# Reading a minibinder interface on a tRNA methylthiotransferase

The target is tRNA-2-methylthio-N(6)-dimethylallyladenosine synthase from Bacillota, a tRNA-modifying enzyme; the sequence used may cover only part of it. The site is a broad surface of strands and surrounding loops, mixing aromatic, polar and charged side chains.

Target sequence: MAIVRKDGVKAWVTVMYGCNNFCSYCIVPYVRGRERSRTMDNILEEVRMLGCQGFKEITLLGQNVNSYGKDIGDGTSFAGLIREVNKVPEIERIRFTTSHPKDLSDELIYAIRDCEKVCEHLHLPFQAGSTRILKMMNRKYTKEDYINLASKIKENIPDITLTTDIIVGFPGETEEDFLDTLDILEKVRFDNAFTFLYSKRTGTPAAKMEQQVPEEVKKDRFQRLLATQNRISKELNDMFLGKVVEVLVEGVSKTNDEILTGRTRGNKVVNFKGDSTLIGQLVNVKIDTVKTWSLEGNVVK

Starting binder, 83 residues: MKKERTHEELLEDARKAGDELIKAINEGKGLDRIPSKAQAWDYEFREAATSQEDIQAFNEIKQKVYGALYEKGLIPPNALYAQ

The two are predicted to dock like this:
Amino acid sequence: MAIVRKDGVKAWVTVMYGCNNFCSYCIVPYVRGRERSRTMDNILEEVRMLGCQGFKEITLLGQNVNSYGKDIGDGTSFAGLIREVNKVPEIERIRFTTSHPKDLSDELIYAIRDCEKVCEHLHLPFQAGSTRILKMMNRKYTKEDYINLASKIKENIPDITLTTDIIVGFPGETEEDFLDTLDILEKVRFDNAFTFLYSKRTGTPAAKMEQQVPEEVKKDRFQRLLATQNRISKELNDMFLGKVVEVLVEGVSKTNDEILTGRTRGNKVVNFKGDSTLIGQLVNVKIDTVKTWSLEGNVVK
Amino acid sequence: MKKERTHEELLEDARKAGDELIKAINEGKGLDRIPSKAQAWDYEFREAATSQEDIQAFNEIKQKVYGALYEKGLIPPNALYAQ
Repeated sequence: MAIVRKDGVKAWVTVMYGCNNFCSYCIVPYVRGRERSRTMDNILEEVRMLGCQGFKEITLLGQNVNSYGKDIGDGTSFAGLIREVNKVPEIERIRFTTSHPKDLSDELIYAIRDCEKVCEHLHLPFQAGSTRILKMMNRKYTKEDYINLASKIKENIPDITLTTDIIVGFPGETEEDFLDTLDILEKVRFDNAFTFLYSKRTGTPAAKMEQQVPEEVKKDRFQRLLATQNRISKELNDMFLGKVVEVLVEGVSKTNDEILTGRTRGNKVVNFKGDSTLIGQLVNVKIDTVKTWSLEGNVVK
Repeated sequence: MKKERTHEELLEDARKAGDELIKAINEGKGLDRIPSKAQAWDYEFREAATSQEDIQAFNEIKQKVYGALYEKGLIPPNALYAQ
């Protein structure tokens, strides 16, 4: 299986191909709508090979990783895969994406909680806060389902960082629908959100929908959402002030060659002055500066 | 010493990768692997983004790729929003 890697420290491994949406349109005529999981042995062999090459962090990728193994049909599960990857000695950190609220199992939550190498970061797209808009998007959960799931995750893994995806201005979105999106931000308190301003694209189903949201309204809602999320992100990052965090050092900062950059287990960016020999190492950094998108500090013993 | 990409380098890399995916989709080459490549590409650039401007620019490029997949019947309606 082809491995896409970017630097000498972090790599990703695809664990399944397609999802029900992508697999249903593969040009191979007898593979329709079917997710295709790689065998666990094949994945583990690749992870071990990457570890032997010096990679320290592995991200497991799939369109909906939570359904990994269902097509195999022998009890293979993503939680089981995570537990086996956790045993690979050469790997220090494990991440995964993308999760879907409808398929996030208790067993996976427990695997994240219990596996030492599995990072306390979960990317869990909610897309919109309105159940009405979620139905129009063909999502399979309600606003309340999402809030309850987020609460269960935080109860089991108190230090977990949550990140999400949000679409603003989806066709048919009203002010009331948008306020539901702001309400989820306040209730769940994501550490970060990837916010997308809906852009009409000719030929897509969304572009053909009636009730397109005016551009000025989309821009207004986008700015209001950014203001709310940036405040929450800063408040959550403020809690790191004075704390020591473990950072996997990834490289040199793009703006200053004397500054190293890396990430916490929660995937928060940390910048600190240091020697380039630290690249690829786990270091402890005491945080002394907090920003919306990053933390700063000094290496400690 | 590895250096982080500038904003402009990041966007240019994203455009190149997106254009290569669109070309492969339109030519019908390697269609069985395209969804996985598109996801790895999306993951890579989400991790590299450092601002909301970066995110919006990636979304515009991503919409072109997903449009090409939809036109070929490789994804259902609203797949971009069904993740």

The binder meets this site mainly through helices 2 and 3, with further contacts near both ends of its chain. Each variant carries mutations in the binder and is compared with the parent, the best design so far. Every structure, and every gain, loss or tie, is a computational estimate rather than a measurement.

## 1. G67E/G73L

Binder Gly67, in helix 3, grazes target Arg201, while Gly73, in a loop, has no steady contact. G67E/G73L is likely a setback. The variant has no reliable pose, and either glycine might be needed for its small size or backbone freedom.

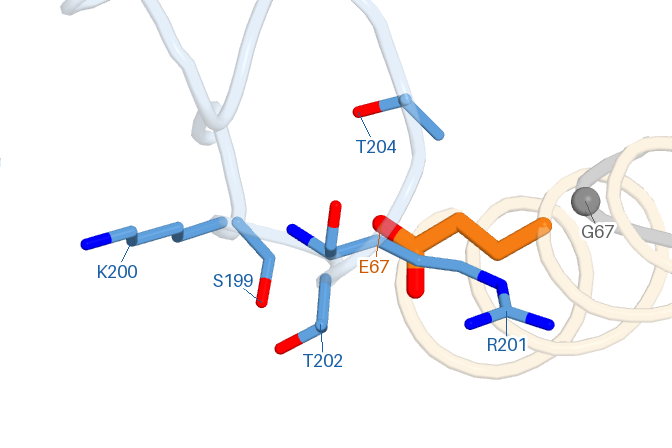
G67E overlaid on the parent's pose near target Arg201, with the old side chain gray, the new one orange and target residues blue. Only one of the repeated predictions is pictured each time, with dashes for its possible hydrogen bonds; only those that persist from model to model count as bonds in the text.

## 2. P76V

Binder Pro76, in a loop, brushes target Tyr25. Predicted binding after P76V is about the same. Valine packs against target Phe22 and Tyr30, and the pose shifts. Binder Arg46 gains a hydrogen bond to target His123, but binder Glu47 loses its salt bridge to target Lys10, so the changes may cancel.

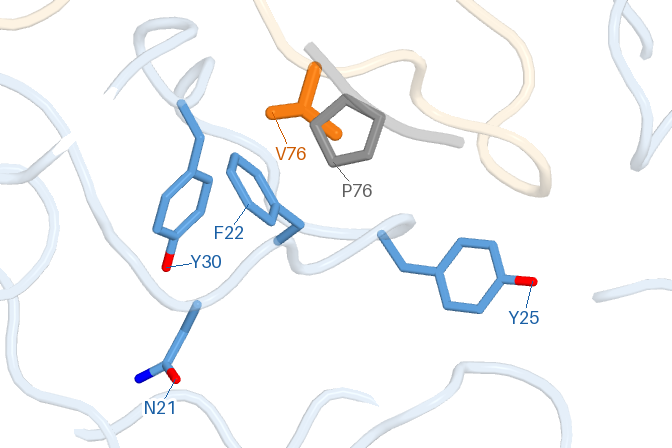
P76V with target Phe22, Tyr25 and Tyr30.

## 3. Q52W/G67E

Binder Gln52, in helix 3, hydrogen-bonds to the backbone of target Ala193 and packs against target Leu226 and Trp293; Gly67 grazes target Arg201. Under Q52W/G67E, predicted affinity goes down sharply. No dependable pose emerges. Tryptophan may crowd the space glutamine fills, but G67E, shared with variant 1, could also be responsible.

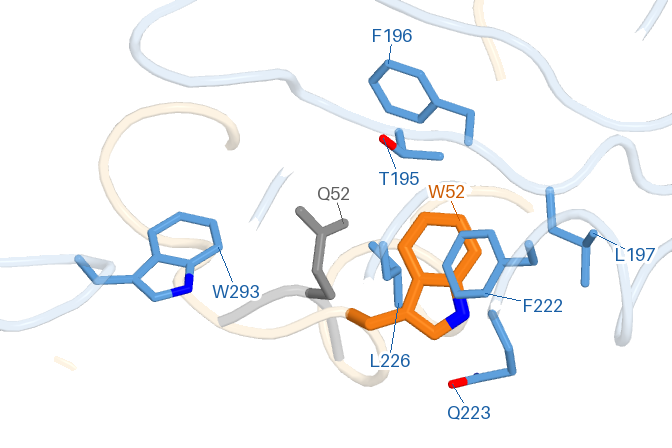
Q52W overlaid on the parent's pose, with target Phe222, Leu226 and Trp293.

## 4. S51H

Binder Ser51, in the loop before helix 3, makes slight contact with target Trp293. S51H is likely a step backward. The pose becomes uncertain, so contacts offer no explanation. Serine often caps the start of a helix, a job histidine may do less well.

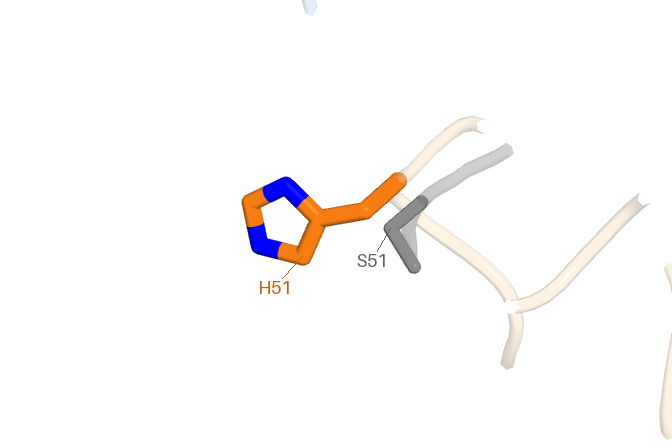
S51H, with no target residue near enough to draw.

## 5. E44Y/G73M

Binder Glu44, in helix 2, rests against target Trp12; Gly73 has no lasting partner. Binding after E44Y/G73M is predicted to be much weaker. The model cannot place this variant confidently. A ring might fit poorly beside Trp12, or the loop might need its glycine.

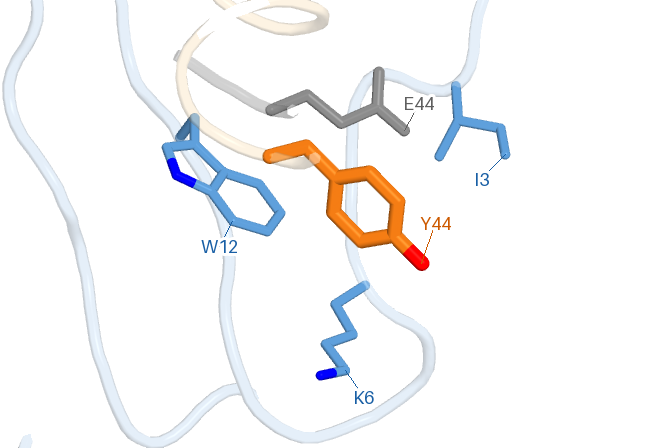
E44Y with target Ile3, Lys6 and Trp12.

## 6. P35Y/I75W

Binder Pro35, in helix 2, skims target Gln63, and Ile75, in a loop, makes no steady contact. Under P35Y/I75W, computed affinity goes down. No trustworthy pose results. Two large aromatics may be hard to accommodate, though their effects cannot be separated.

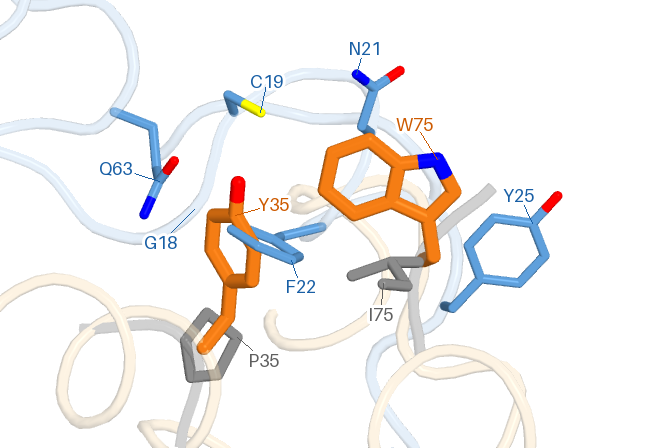
P35Y/I75W overlaid on the parent's pose, with target Phe22, Tyr25 and Gln63.

## 7. N59Y

Binder Asn59, in helix 3, packs against target Phe196. N59Y is likely an improvement, and this variant becomes the parent. Tyrosine keeps the same partner, probably offering the phenyl ring a better nonpolar surface than an amide does. Binder Gln52 also gains packing against target Phe222, while several backbone hydrogen bonds are exchanged.

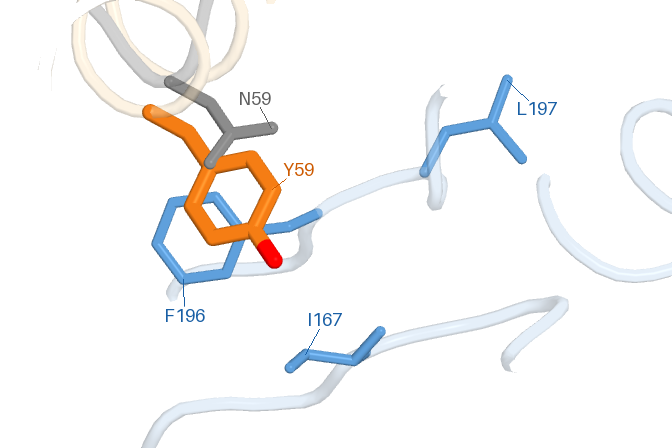
N59Y with target Ile167, Phe196 and Leu197.

## 8. K64E

Binder Lys64, in helix 3, has no steady target contact. Predicted binding after K64E is stronger, so the mutation is carried forward. Glutamate has no steady partner either, leaving the gain without a direct explanation; negative charge may suit nearby target Arg201. Elsewhere, binder Glu4 gains a backbone hydrogen bond with target Val252 and packs against target Ser253 and Thr261, although binder Asp32 loses a salt bridge to target Arg36.

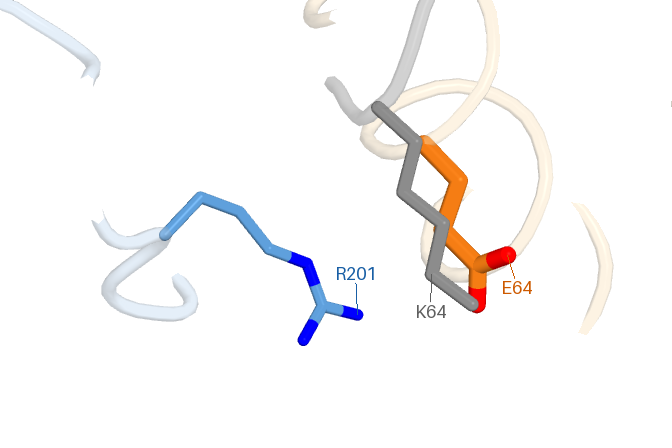
K64E with target Arg201.

## 9. E44L

Binder Glu44 lies against target Trp12. Under E44L, predicted affinity falls. Leucine only grazes target Arg5 and Trp12, and the pose shifts, costing the binder's N-terminus its backbone bonds with target Val252 and its salt bridge to target Asp257. With variant 5, this suggests that a greasier side chain is no advantage here.

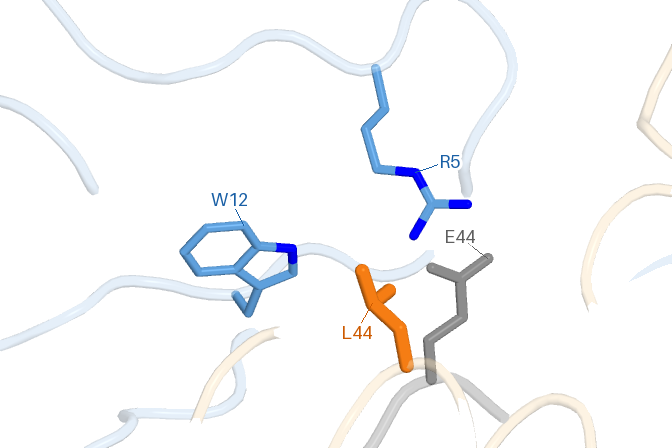
E44L with target Arg5 and Trp12.

## 10. N78Y

Binder Asn78, in helix 4, packs against target Asn138 and hydrogen-bonds to its backbone. N78Y is likely a wash. Tyrosine packs against target His100 and Arg139 instead, while binder Pro77 loses contact with target Pro205. The new packing may simply offset what is lost.

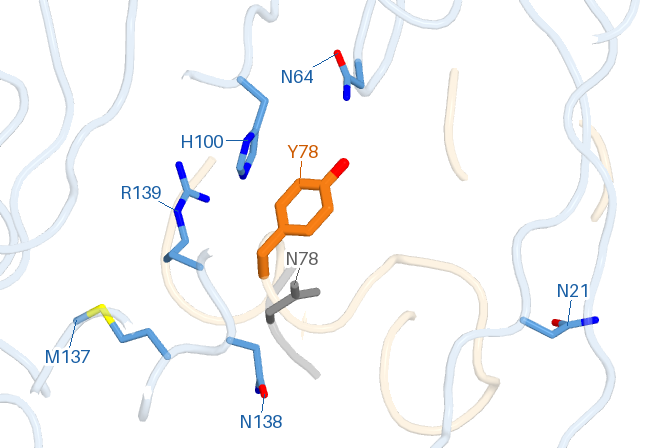
N78Y with target His100, Asn138 and Arg139.

## 11. M1E/K37M

Binder Met1 brushes target Ile279, and Lys37, in helix 2, brushes target Ile3. Binding after M1E/K37M is expected to be weaker. The new glutamate hydrogen-bonds to target Ser276, and the new methionine makes only glancing contacts. Binder Glu4 loses its packing on target Ser253 and its bond to the backbone of target Lys254, which may outweigh the gain.

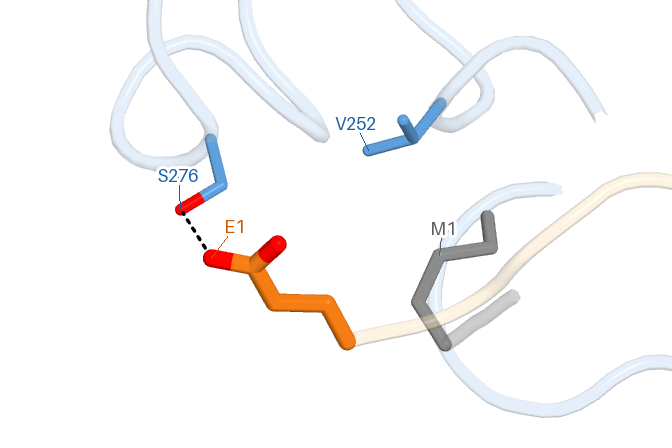
M1E, with the parent overlaid on the new pose, near target Val252 and Ser276.

## 12. K3I/I75F

Binder Lys3 packs against target Lys254 and forms a salt bridge with target Asp257; Ile75 has no steady partner. Under K3I/I75F, modelled affinity goes down. Isoleucine packs against target Glu250, while phenylalanine just reaches target Val31 and Gln63. The pose shifts and the backbone bonds with target Val252 disappear. Losing the charge pair may loosen the N-terminus, though I75F could contribute.

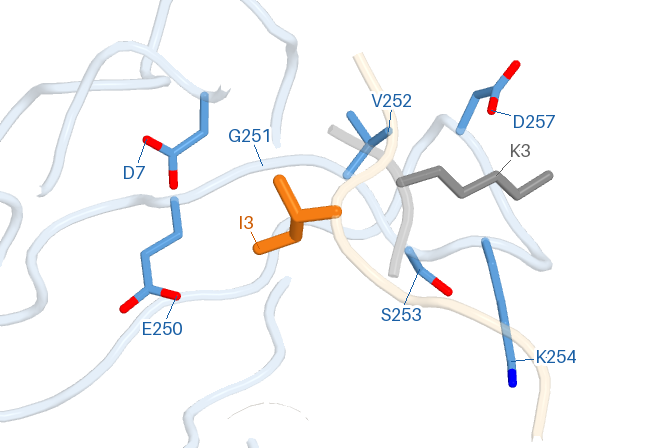
K3I with target Glu250, Val252, Lys254 and Asp257.

## 13. E4D

Binder Glu4 hydrogen-bonds to the backbones of target Val252 and Lys254 and packs against target Ser253, Lys254 and Thr261. E4D is likely a setback. Aspartate keeps the Val252 bond and the Lys254 packing but loses the rest. Since the charge is unchanged, shorter reach is the probable cause.

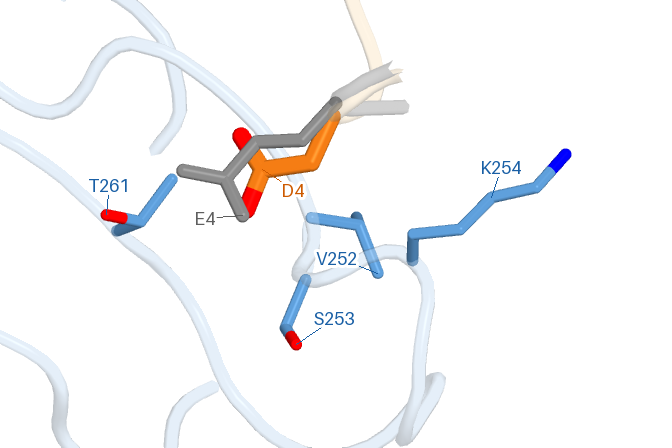
E4D with target Val252, Ser253, Lys254 and Thr261.

## 14. Y59I

Binder Tyr59 sits against target Phe196. Predicted binding after Y59I is essentially unchanged, and the parent keeps tyrosine. Isoleucine packs against the same ring. Given the earlier gain over asparagine, nonpolar surface seems to matter more here than aromaticity.

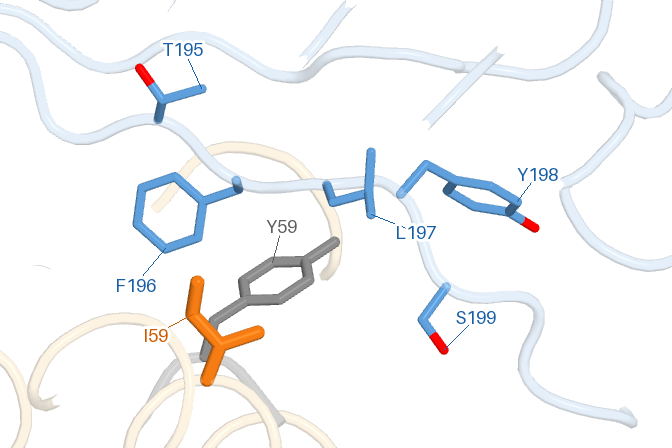
Y59I with target Phe196 and its neighbors.

## 15. I55F/L74E

Binder Ile55, in helix 3, packs against target Phe194, Phe196 and Trp293; Leu74, in a loop, has no steady contact. Under I55F/L74E, predicted affinity drops. Phenylalanine retains only Phe194, and glutamate makes a backbone hydrogen bond with target Val31. The N-terminal bonds to target Val252 are also lost. The ring may fit this aromatic cluster poorly, but neither mutation is tested alone.

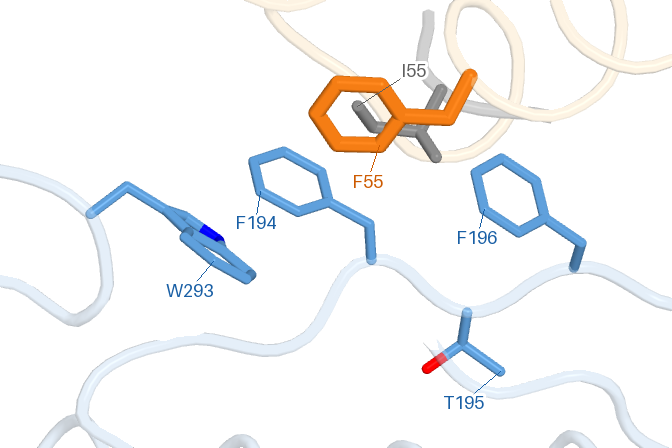
I55F with target Phe194, Phe196 and Trp293.

## 16. E60Q/P77E

Binder Glu60, in helix 3, grazes target Ser199, and Pro77, in helix 4, packs against target Pro205. E60Q/P77E is likely an improvement, and both mutations join the parent. Gln60 has no steady contact, whereas Glu77 packs against target Thr204 and Pro205 and hydrogen-bonds to the backbone of target Ala206. Binder Gln56 also gains contacts with target Thr195 and Phe222. Glutamate's reach and polar tip may help, but the credit cannot be divided.

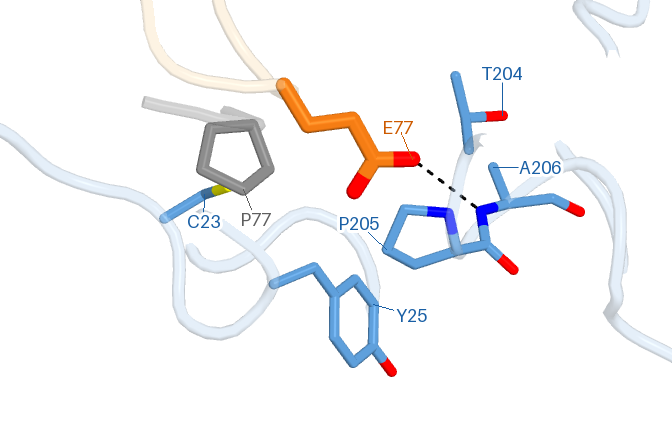
P77E with target Thr204, Pro205 and Ala206.

## 17. A40Y

Binder Ala40, in helix 2, lightly touches target Trp12 and Leu61. Binding after A40Y is predicted to be far weaker. Tyrosine packs against Trp12, but binder Ser36 loses target Tyr17, and binder Glu47 loses its hydrogen bond to target Asn267. Despite some new contacts elsewhere, the bulky ring probably disturbs how helix 2 sits.

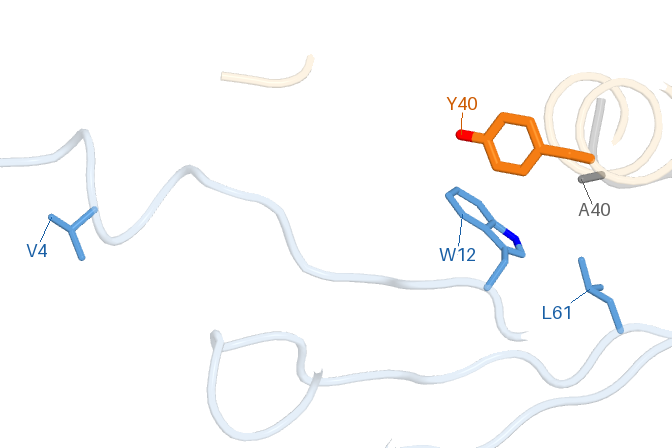
A40Y with target Val4, Trp12 and Leu61.

## What the target wants from a binder

The best design is variant 16, which carries N59Y/E60Q/K64E/P77E. It has a confidently modelled interface and is predicted to bind far better than the starting design.

Final binder: MKKERTHEELLEDARKAGDELIKAINEGKGLDRIPSKAQAWDYEFREAATSQEDIQAFYQIKQEVYGALYEKGLIPENALYAQ

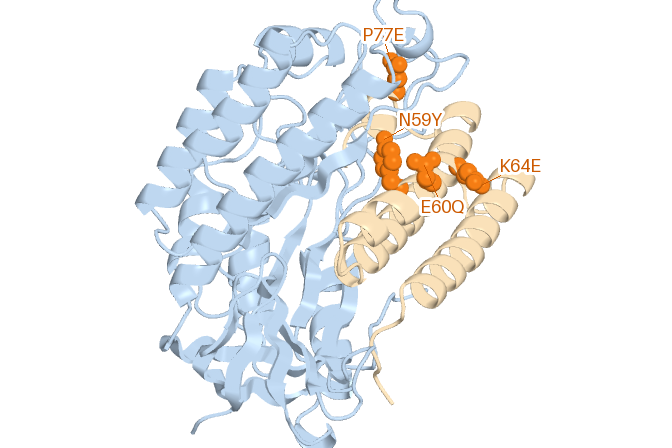
The final complex, with the target pale blue, the binder pale orange and the changed side chains as orange spheres.

On helix 2, the predictions favor a small residue at binder position 40 and glutamate at 44, both beside target Trp12. Binder Tyr43 packs against target Trp12, Thr59, Leu61 and Thr97, while binder Arg46 and Glu47 pair with target Asp165 and Arg263; these three are never mutated, so their importance is inferred from contacts.

On helix 3, the predictions favor nonpolar side chains against target Phe194 and Phe196: isoleucine at binder position 55, and tyrosine or isoleucine at 59. Binder Gln52 and Gln56 bond to the target backbone, and glutamate is preferred over lysine at 64.

Near the chain ends, the favored arrangement has binder Lys3 paired with target Asp257, a full-length glutamate at 4 along target Val252 to Lys254, and Glu77, introduced together with Gln60, against target Thr204 to Ala206.

The predictions argue against bulk at binder position 40, histidine at 51, leucine at 44 and a shorter side chain at 4. Less certainly, they discourage replacing Gly67 or Gly73, or placing large aromatics at 52, 55 or 75, since those mutations appear only in pairs.